A phenylalanine in a loop of the target, between a proline and a leucine, lies at the heart of this site. The target is a PB1 domain-containing protein from Daphnia, and the site also takes in its N-terminus, the end of a strand and one face of a helix. The binder is a 91-residue minibinder. Both the structures and the binding outcomes are computed predictions, not measurements.

Target sequence: MPRPIVVKCHLTTHKDEGIEIRRFHYPFLNIPSVAVLKDYVRTLYTQLKGEKLEFLYLDDDNERVVFSTDDELELAWLEVTESEDPKQQLQLYVCVSSGQHGQ

Starting binder: LSSREEAIKGVKELLKEVDKYPDDAKFNVKIEFLGHVFPMTVDGLKLKYDLKVLLEVLEEYPNLPVSFSLRVSAVDGNGEILLREIKYKAQ

Structure prediction before any mutation:
């Protein structure tokens, strides 16, 4: 049965008390590149417009893994879409890499 | 019709057109959104699957926040036959 991928997006650039969580579908037929997915996320969160972003995902071992290449993103994408669990979502952690402060 | 209702109608009509071809027929698909362009060639079985996914999203999520266009052509020898172009404009 066809099912759209759901991305659970965690904005993790804030302190724990300020974590923002959004869910969205990616309805398109392609698997996005890292650059494309960043543009998509900036569309959803206009406060991120112009920011340098770093993506991480939560793998099957509950490890946060950096998306550094399109091949790494494709692997994470396929883990979700090929899973037997119909409720599985791609968990995406978004960090702003410029101007970080320890507040 | 709203842009969403027009897109839903277009995807349903495109599914009907694709159904006229064998499952192993080839189609050129071009998706554009956010200034990105994604050309691909897929067979009819995969295309029907992907169009059903798109249709489900359009029908279940009335406020998809990203505009897109989708152009699908059947491969015909060294050329192609345009089947449909579908556009969705986000609010």
């Amino acid at each position: 049965m066809p099912r759209p991928i759901v991305v659970k997006c965690h904005l993790t650039t804030h302190k724990d008390e300020g974590i923002e969580i959004r869910r969205f579908h990616y309805p398109f037929l392609n698997i996005p590149s890292v650059a494309v997915l960043k543009d998509y996320v900036r569309t959803l969160y206009t406060q991120l417009k112009g920011e340098k972003l770093e993506f991480l995902y939560l793998d099957d071992d509950n490890e946060r893994v950096v998306f550094s290449t399109d091949d790494e993103l494709e692997l994470a994408w396929l883990e979700v879409t090929e899973s037997e669990d119909p409720k599985q979502q791609l968990q995406l952690y978004v960090c702003v890499s410029s101007g970080q402060h320890g507040q | 019709l709203s842009s969403r209702e027009e897109a839903i109608k277009g995807v349903k009509e495109l599914l009907k057109e694709v159904d006229k071809y064998p499952d192993d027929a080839k189609f050129n698909v071009k998706i554009e959104f956010l200034g990105h362009v994604f050309p691909m060639t897929v067979d009819g079985l995969k295309l029907k699957y992907d169009l059903k996914v798109l249709l489900e999203v359009l029908e279940e999520y009335p406020n998809l926040p990203v505009s897109f266009s989708l152009r699908v052509s059947a491969v015909d020898g060294n050329g192609e036959i345009l089947l449909r172009e579908i556009k969705y404009k986000a609010q």

## Candidate 1

The mutation is phenylalanine in place of Leu34, a binder loop residue resting on Asp39, Tyr40 and Thr43 of the target helix. The bottom line is poorer predicted binding. The complex has no reliable modelled arrangement, perhaps because the rigid ring fits the helix less easily than leucine. The starting design stays.

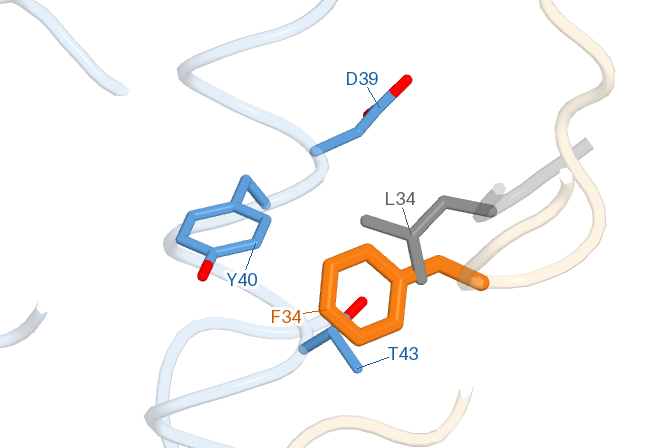
Phenylalanine in place of Leu34 by target Asp39, Tyr40 and Thr43, with the old side chain gray, the new one orange and target residues blue. In every panel, a dashed line is a polar contact in that particular model; only those that persist from model to model count as bonds in the text.

## Candidate 2

The binder takes methionine in place of Lys52, tyrosine in place of Glu56 and aspartate in place of Tyr61. The first two old residues, in its second helix, only graze target Pro2, while Tyr61 hydrogen-bonds to target His25. Where these mutations are made, predicted affinity climbs.

Tyr56 lies against target Pro4, Asp61 keeps the bond to His25, and Met52 finds no lasting partner here. Aromatic rings pack well on proline, which may help, though no mutation can be credited alone. All three carry forward.

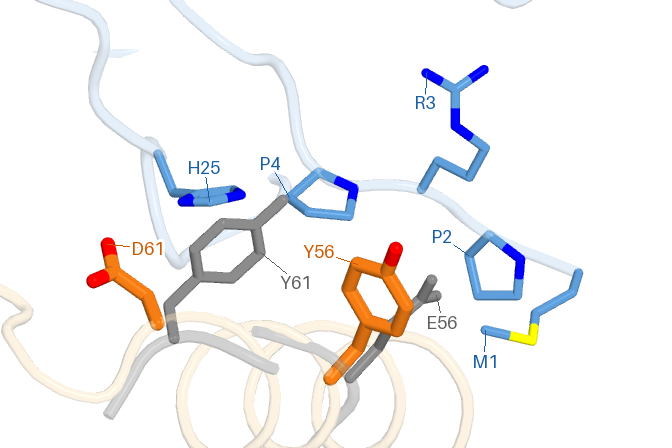
Aspartate in place of Tyr61 and tyrosine in place of Glu56, with target Pro2, Pro4 and His25.

## Candidate 3

Next is leucine in place of Val53, which sits in the binder's second helix against target Pro2, Pro4 and Leu29. This is expected to weaken the complex. Leu53 touches target Arg3 and Pro4 but leaves Pro2 and Leu29, and binder Leu54 loses target Phe28. The longer side chain probably shifts a closely fitted helix, and valine stays.

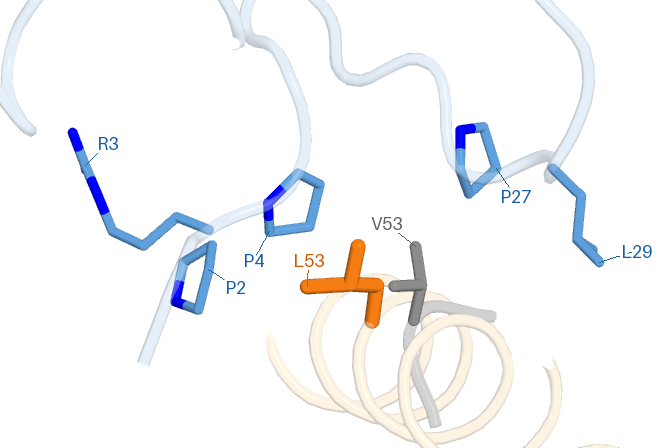
Leucine in place of Val53, with target Pro2, Arg3, Pro4 and Leu29.

## Candidate 4

This candidate has tryptophan in place of His36, tryptophan in place of Tyr49 and lysine in place of Val57. His36, on the binder's second strand, touches target Ala35 and Val36 and hydrogen-bonds to Asp39. Tyr49 meets target Pro2, and Val57 meets Pro4, His25 and Pro27.

The predicted hold on the target is far looser, and no dependable complex emerges. Added bulk or a charge among the prolines could be responsible. None of the mutations is kept.

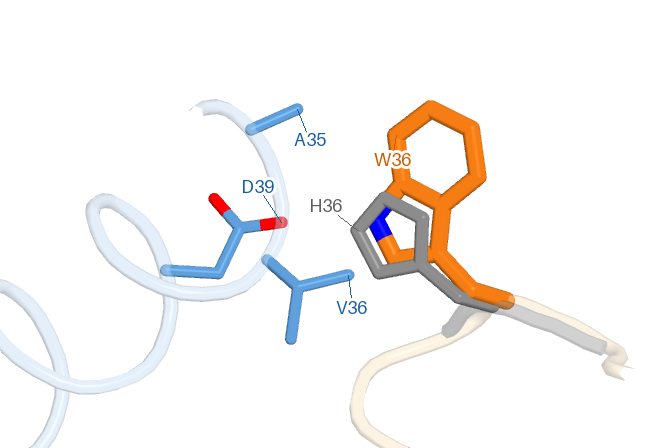
Tryptophan in place of His36, laid onto the earlier design's pose, with target Ala35, Val36 and Asp39.

## Candidate 5

Here the binder has tyrosine in place of Ile31, a first-strand residue touching target Phe28, and alanine in place of Leu34, which covers target Asp39 and Tyr40. The model says the pair weakens the interface. Tyr31 still meets Phe28, but Ala34 reaches only Tyr40. Alanine may be too short to cover the helix, although the tyrosine could also contribute. Both are dropped.

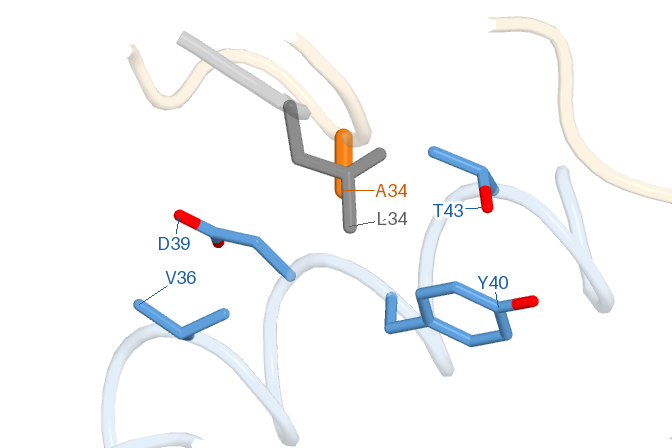
Alanine in place of Leu34, with target Asp39, Tyr40 and Thr43.

## Candidate 6

The binder's second helix receives asparagine in place of Tyr49, which touches target Pro2, and valine in place of Leu54, which touches target Phe28. The predicted call is enhanced binding. Each smaller residue keeps the same partner, so the contacts do not explain the gain. This becomes the best design so far.

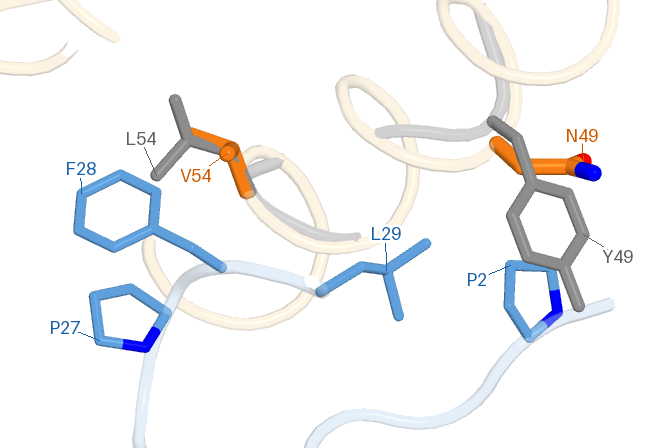
Asparagine in place of Tyr49 and valine in place of Leu54, with target Pro2 and Phe28.

## Candidate 7

The binder's loops get valine in place of Leu34, which lies on target Asp39 and Tyr40, and alanine in place of Leu64, which only brushes target His25 and Tyr40. The bottom line is that predicted binding is about the same. Val34 keeps both partners and Ala64 still skims Tyr40, suggesting that a medium aliphatic side chain suffices at 34. Neither mutation is adopted.

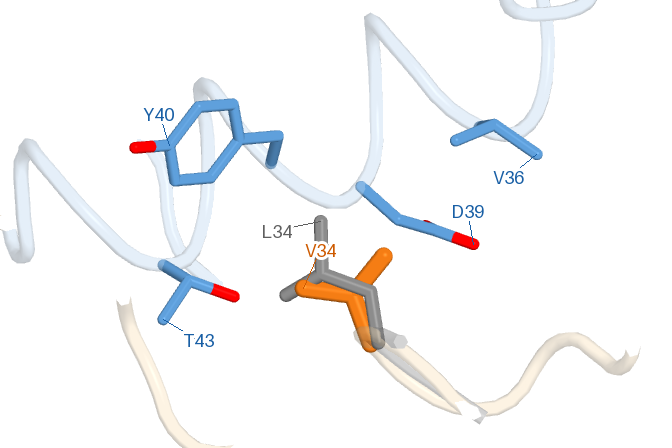
Valine in place of Leu34, with target Asp39 and Tyr40.

## Candidate 8

The mutations are valine in place of His36, the binder's hydrogen-bond partner for target Asp39, and tyrosine in place of Val54, which rests on target Phe28. With these made, predicted affinity falls steeply, and the model finds no convincing way to dock the binder. Valine cannot supply the bond, and tyrosine may crowd Phe28. Both are discarded.

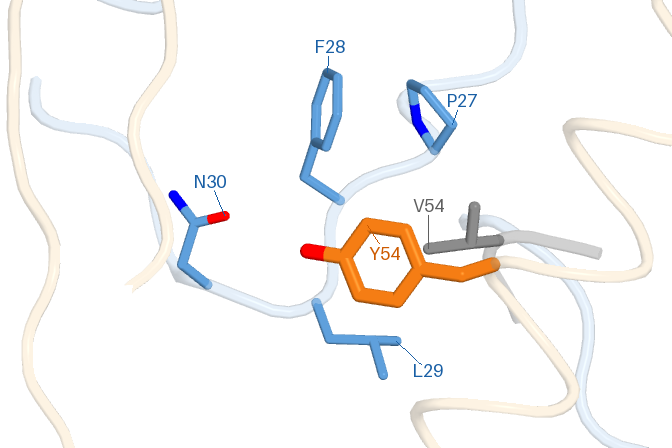
Tyrosine in place of Val54, with target Pro27, Phe28 and Leu29.

## Candidate 9

The sole mutation is isoleucine in place of His36, which touches target Ala35 and Val36 and bonds to Asp39. It is expected to weaken the complex greatly, and the binder's placement becomes uncertain. Hydrophobic bulk apparently cannot stand in for a flat, polar ring beside the target's carboxylate. Histidine stays.

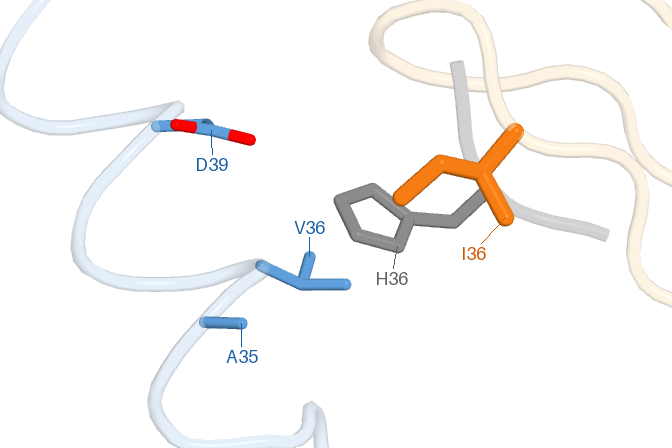
Isoleucine in place of His36, with target Ala35, Val36 and Asp39.

## Candidate 10

The binder gets lysine in place of Glu6, in its first helix, and proline in place of Asp76, in its third strand. Neither old residue has a lasting target contact. The predicted hold is neither clearly tighter nor looser. The new residues also stay off the interface, which probably explains this, and they are not retained.

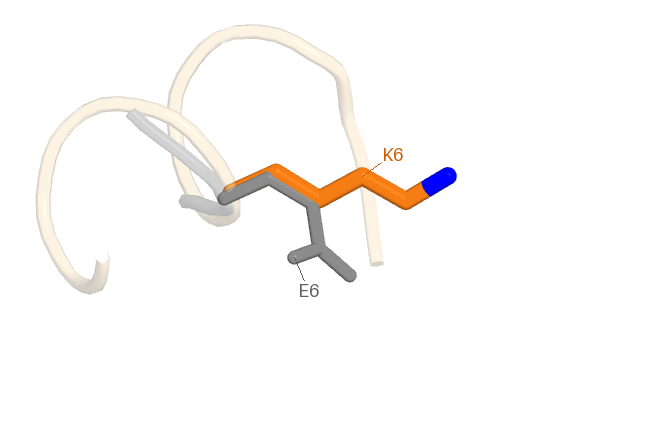
Lysine in place of Glu6, with no target residue near enough to draw.

## Candidate 11

This candidate combines phenylalanine in place of Leu34, lysine in place of Met52 and glutamate in place of Tyr56. In the best design so far, Leu34 touches target Asp39 and Tyr40, Met52 now touches Met1, and Tyr56 touches Pro4. The model says the set severely weakens the interface.

Phe34 adds target Thr43 and Glu56 still meets Pro4, but Lys52 leaves Met1, and binder Phe33 loses target Pro27 and Tyr40. Phenylalanine at 34 is already unfavorable alone, and restoring two charges by the nonpolar N-terminal residues may add to the cost. Nothing carries forward.

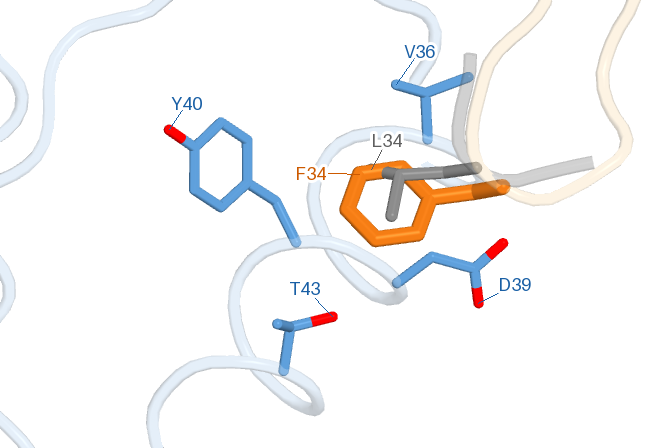
Phenylalanine in place of Leu34, with target Asp39, Tyr40 and Thr43.

## Candidate 12

The binder has leucine in place of Phe33, tyrosine in place of His36 and leucine in place of Asn49. Phe33, on the first strand, nestles among target Tyr26, Pro27, Phe28, Val36 and Tyr40. His36 bonds to target Asp39, and Asn49 touches Pro2. The predicted call is reduced binding.

Tyr36 keeps the bond and Leu49 keeps Pro2, but Leu33 holds only Tyr26 and Phe28. Incomplete filling of this aromatic pocket is a plausible cause, and the set is rejected.

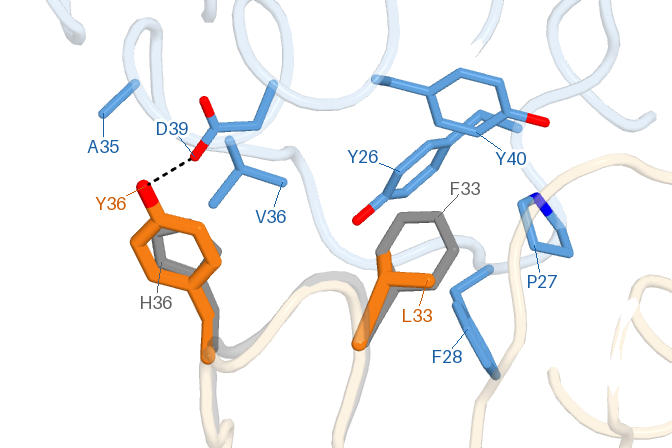
Leucine in place of Phe33 and tyrosine in place of His36, with target Tyr26, Phe28, Val36, Asp39 and Tyr40.

## Candidate 13

The mutations are glutamine in place of Lys46, a second-helix residue grazing target Leu29, and glutamate in place of Val66, a loop residue on target Tyr40 and Thr43. The bottom line is poorer predicted binding. Both positions keep their partners, while binder Phe33 loses target Tyr26. A carboxylate may be ill suited to packing on Tyr40, and neither mutation stays.

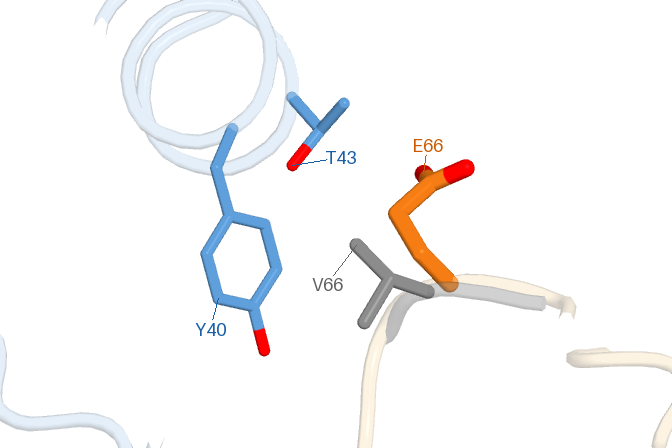
Glutamate in place of Val66, with target Tyr40 and Thr43.

## Candidate 14

Here the binder takes histidine in place of Ile31, tyrosine in place of His36 and proline in place of Val66. On the target, Ile31 touches Phe28, His36 meets Ala35, Val36 and Asp39, and Val66 covers Tyr40 and Thr43. Where these are made, predicted affinity drops sharply.

His31 gains a hydrogen bond to target Asn30, Tyr36 keeps the Asp39 bond but loses Ala35, and Pro66 retains its partners. Binder Phe33, Val53 and Val54 lose target Pro27, Leu29 and Phe28 respectively, so disturbed packing seems to outweigh the new bond. All three mutations are dropped.

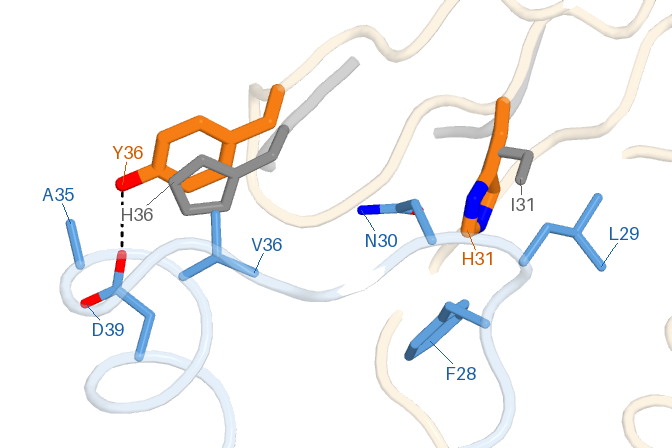
Tyrosine in place of His36 and histidine in place of Ile31, with target Phe28, Asn30, Val36 and Asp39.

## Candidate 15

The binder's strands receive tyrosine in place of Phe33, which fills the target's aromatic pocket, and glutamine in place of Phe38, which lies on target Val36. The pair is expected to weaken the complex greatly.

Tyr33 hydrogen-bonds to target Tyr26 but loses Pro27 and Tyr40, and Gln38 trades Val36 for a bond to Asn30. Binder Asp61 also parts from target His25. The new bonds probably cannot repay the lost packing, and both phenylalanines stay.

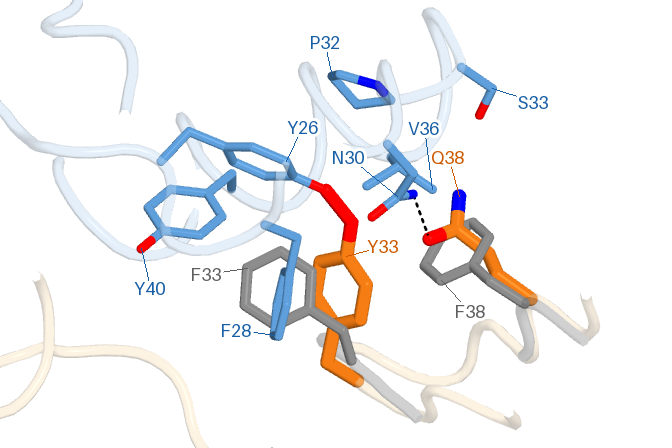
Tyrosine in place of Phe33 and glutamine in place of Phe38, with target Tyr26, Phe28, Asn30 and Val36.

## Candidate 16

The mutation is leucine in place of Pro65, a binder loop residue packed against target Leu44. The predicted hold is looser. Leu65 only skims target Thr43 and Leu44, suggesting that proline's rigid ring keeps the loop against the helix. Proline stays.

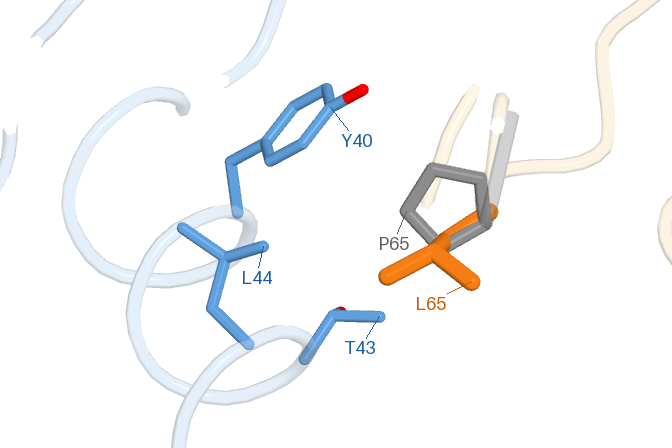
Leucine in place of Pro65, with target Tyr40, Thr43 and Leu44.

## Candidate 17

The binder's second helix takes glutamate in place of Asp50, which touches target Leu29. The model says this strengthens the interface. Glu50 keeps that contact and adds a hydrogen bond to the Leu29 backbone, probably because an extra methylene brings the carboxylate within reach. The mutation is kept.

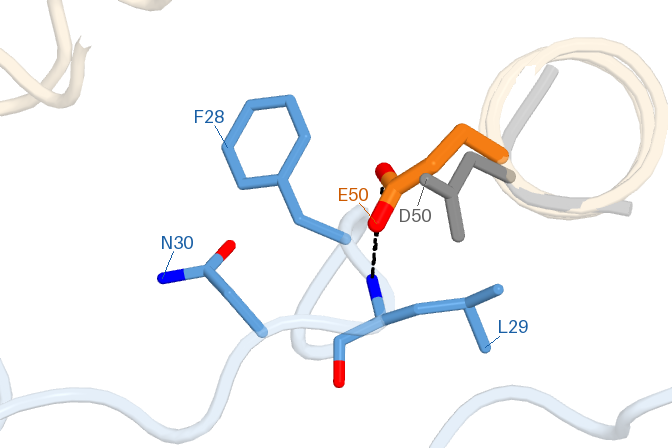
Glutamate in place of Asp50, with target Phe28, Leu29 and Asn30.

## What the target wants

Candidate 17 is the best design overall, with a confidently modelled interface and predicted binding far better than at the start. It carries the new residues Asn49, Glu50, Met52, Val54, Tyr56 and Asp61.

Final binder: LSSREEAIKGVKELLKEVDKYPDDAKFNVKIEFLGHVFPMTVDGLKLKNELMVVLYVLEEDPNLPVSFSLRVSAVDGNGEILLREIKYKAQ

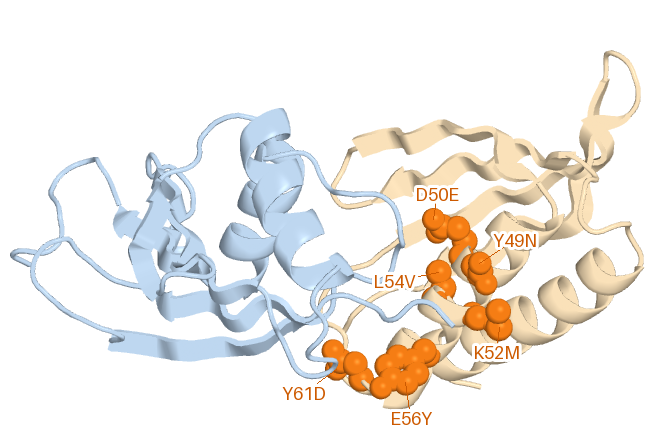
The final complex, with the target pale blue, the binder pale orange and side chains that differ from the start as orange spheres.

The predictions favor a close, largely nonpolar fit around target Phe28. Binder Phe33 fills the aromatic pocket, with Ile31, Val54 and Phe68 also on Phe28 and Phe38 on target Val36. Compact valines at 53 and 57 suit the target's prolines, flanked by Met52 on target Met1 and Tyr56 on Pro4. Along the target helix, the models favor leucine or valine at binder position 34, proline at 65 and valine at 66.

The favored polar partners are binder His36 for target Asp39, Glu50 for the Leu29 backbone and Asp61 for His25. Every candidate lacking His36 is predicted to bind worse, though only isoleucine is tried alone. The predictions also argue against phenylalanine at 34, leucine at 53 or 65, and new hydrogen bonds that come at the expense of nonpolar packing.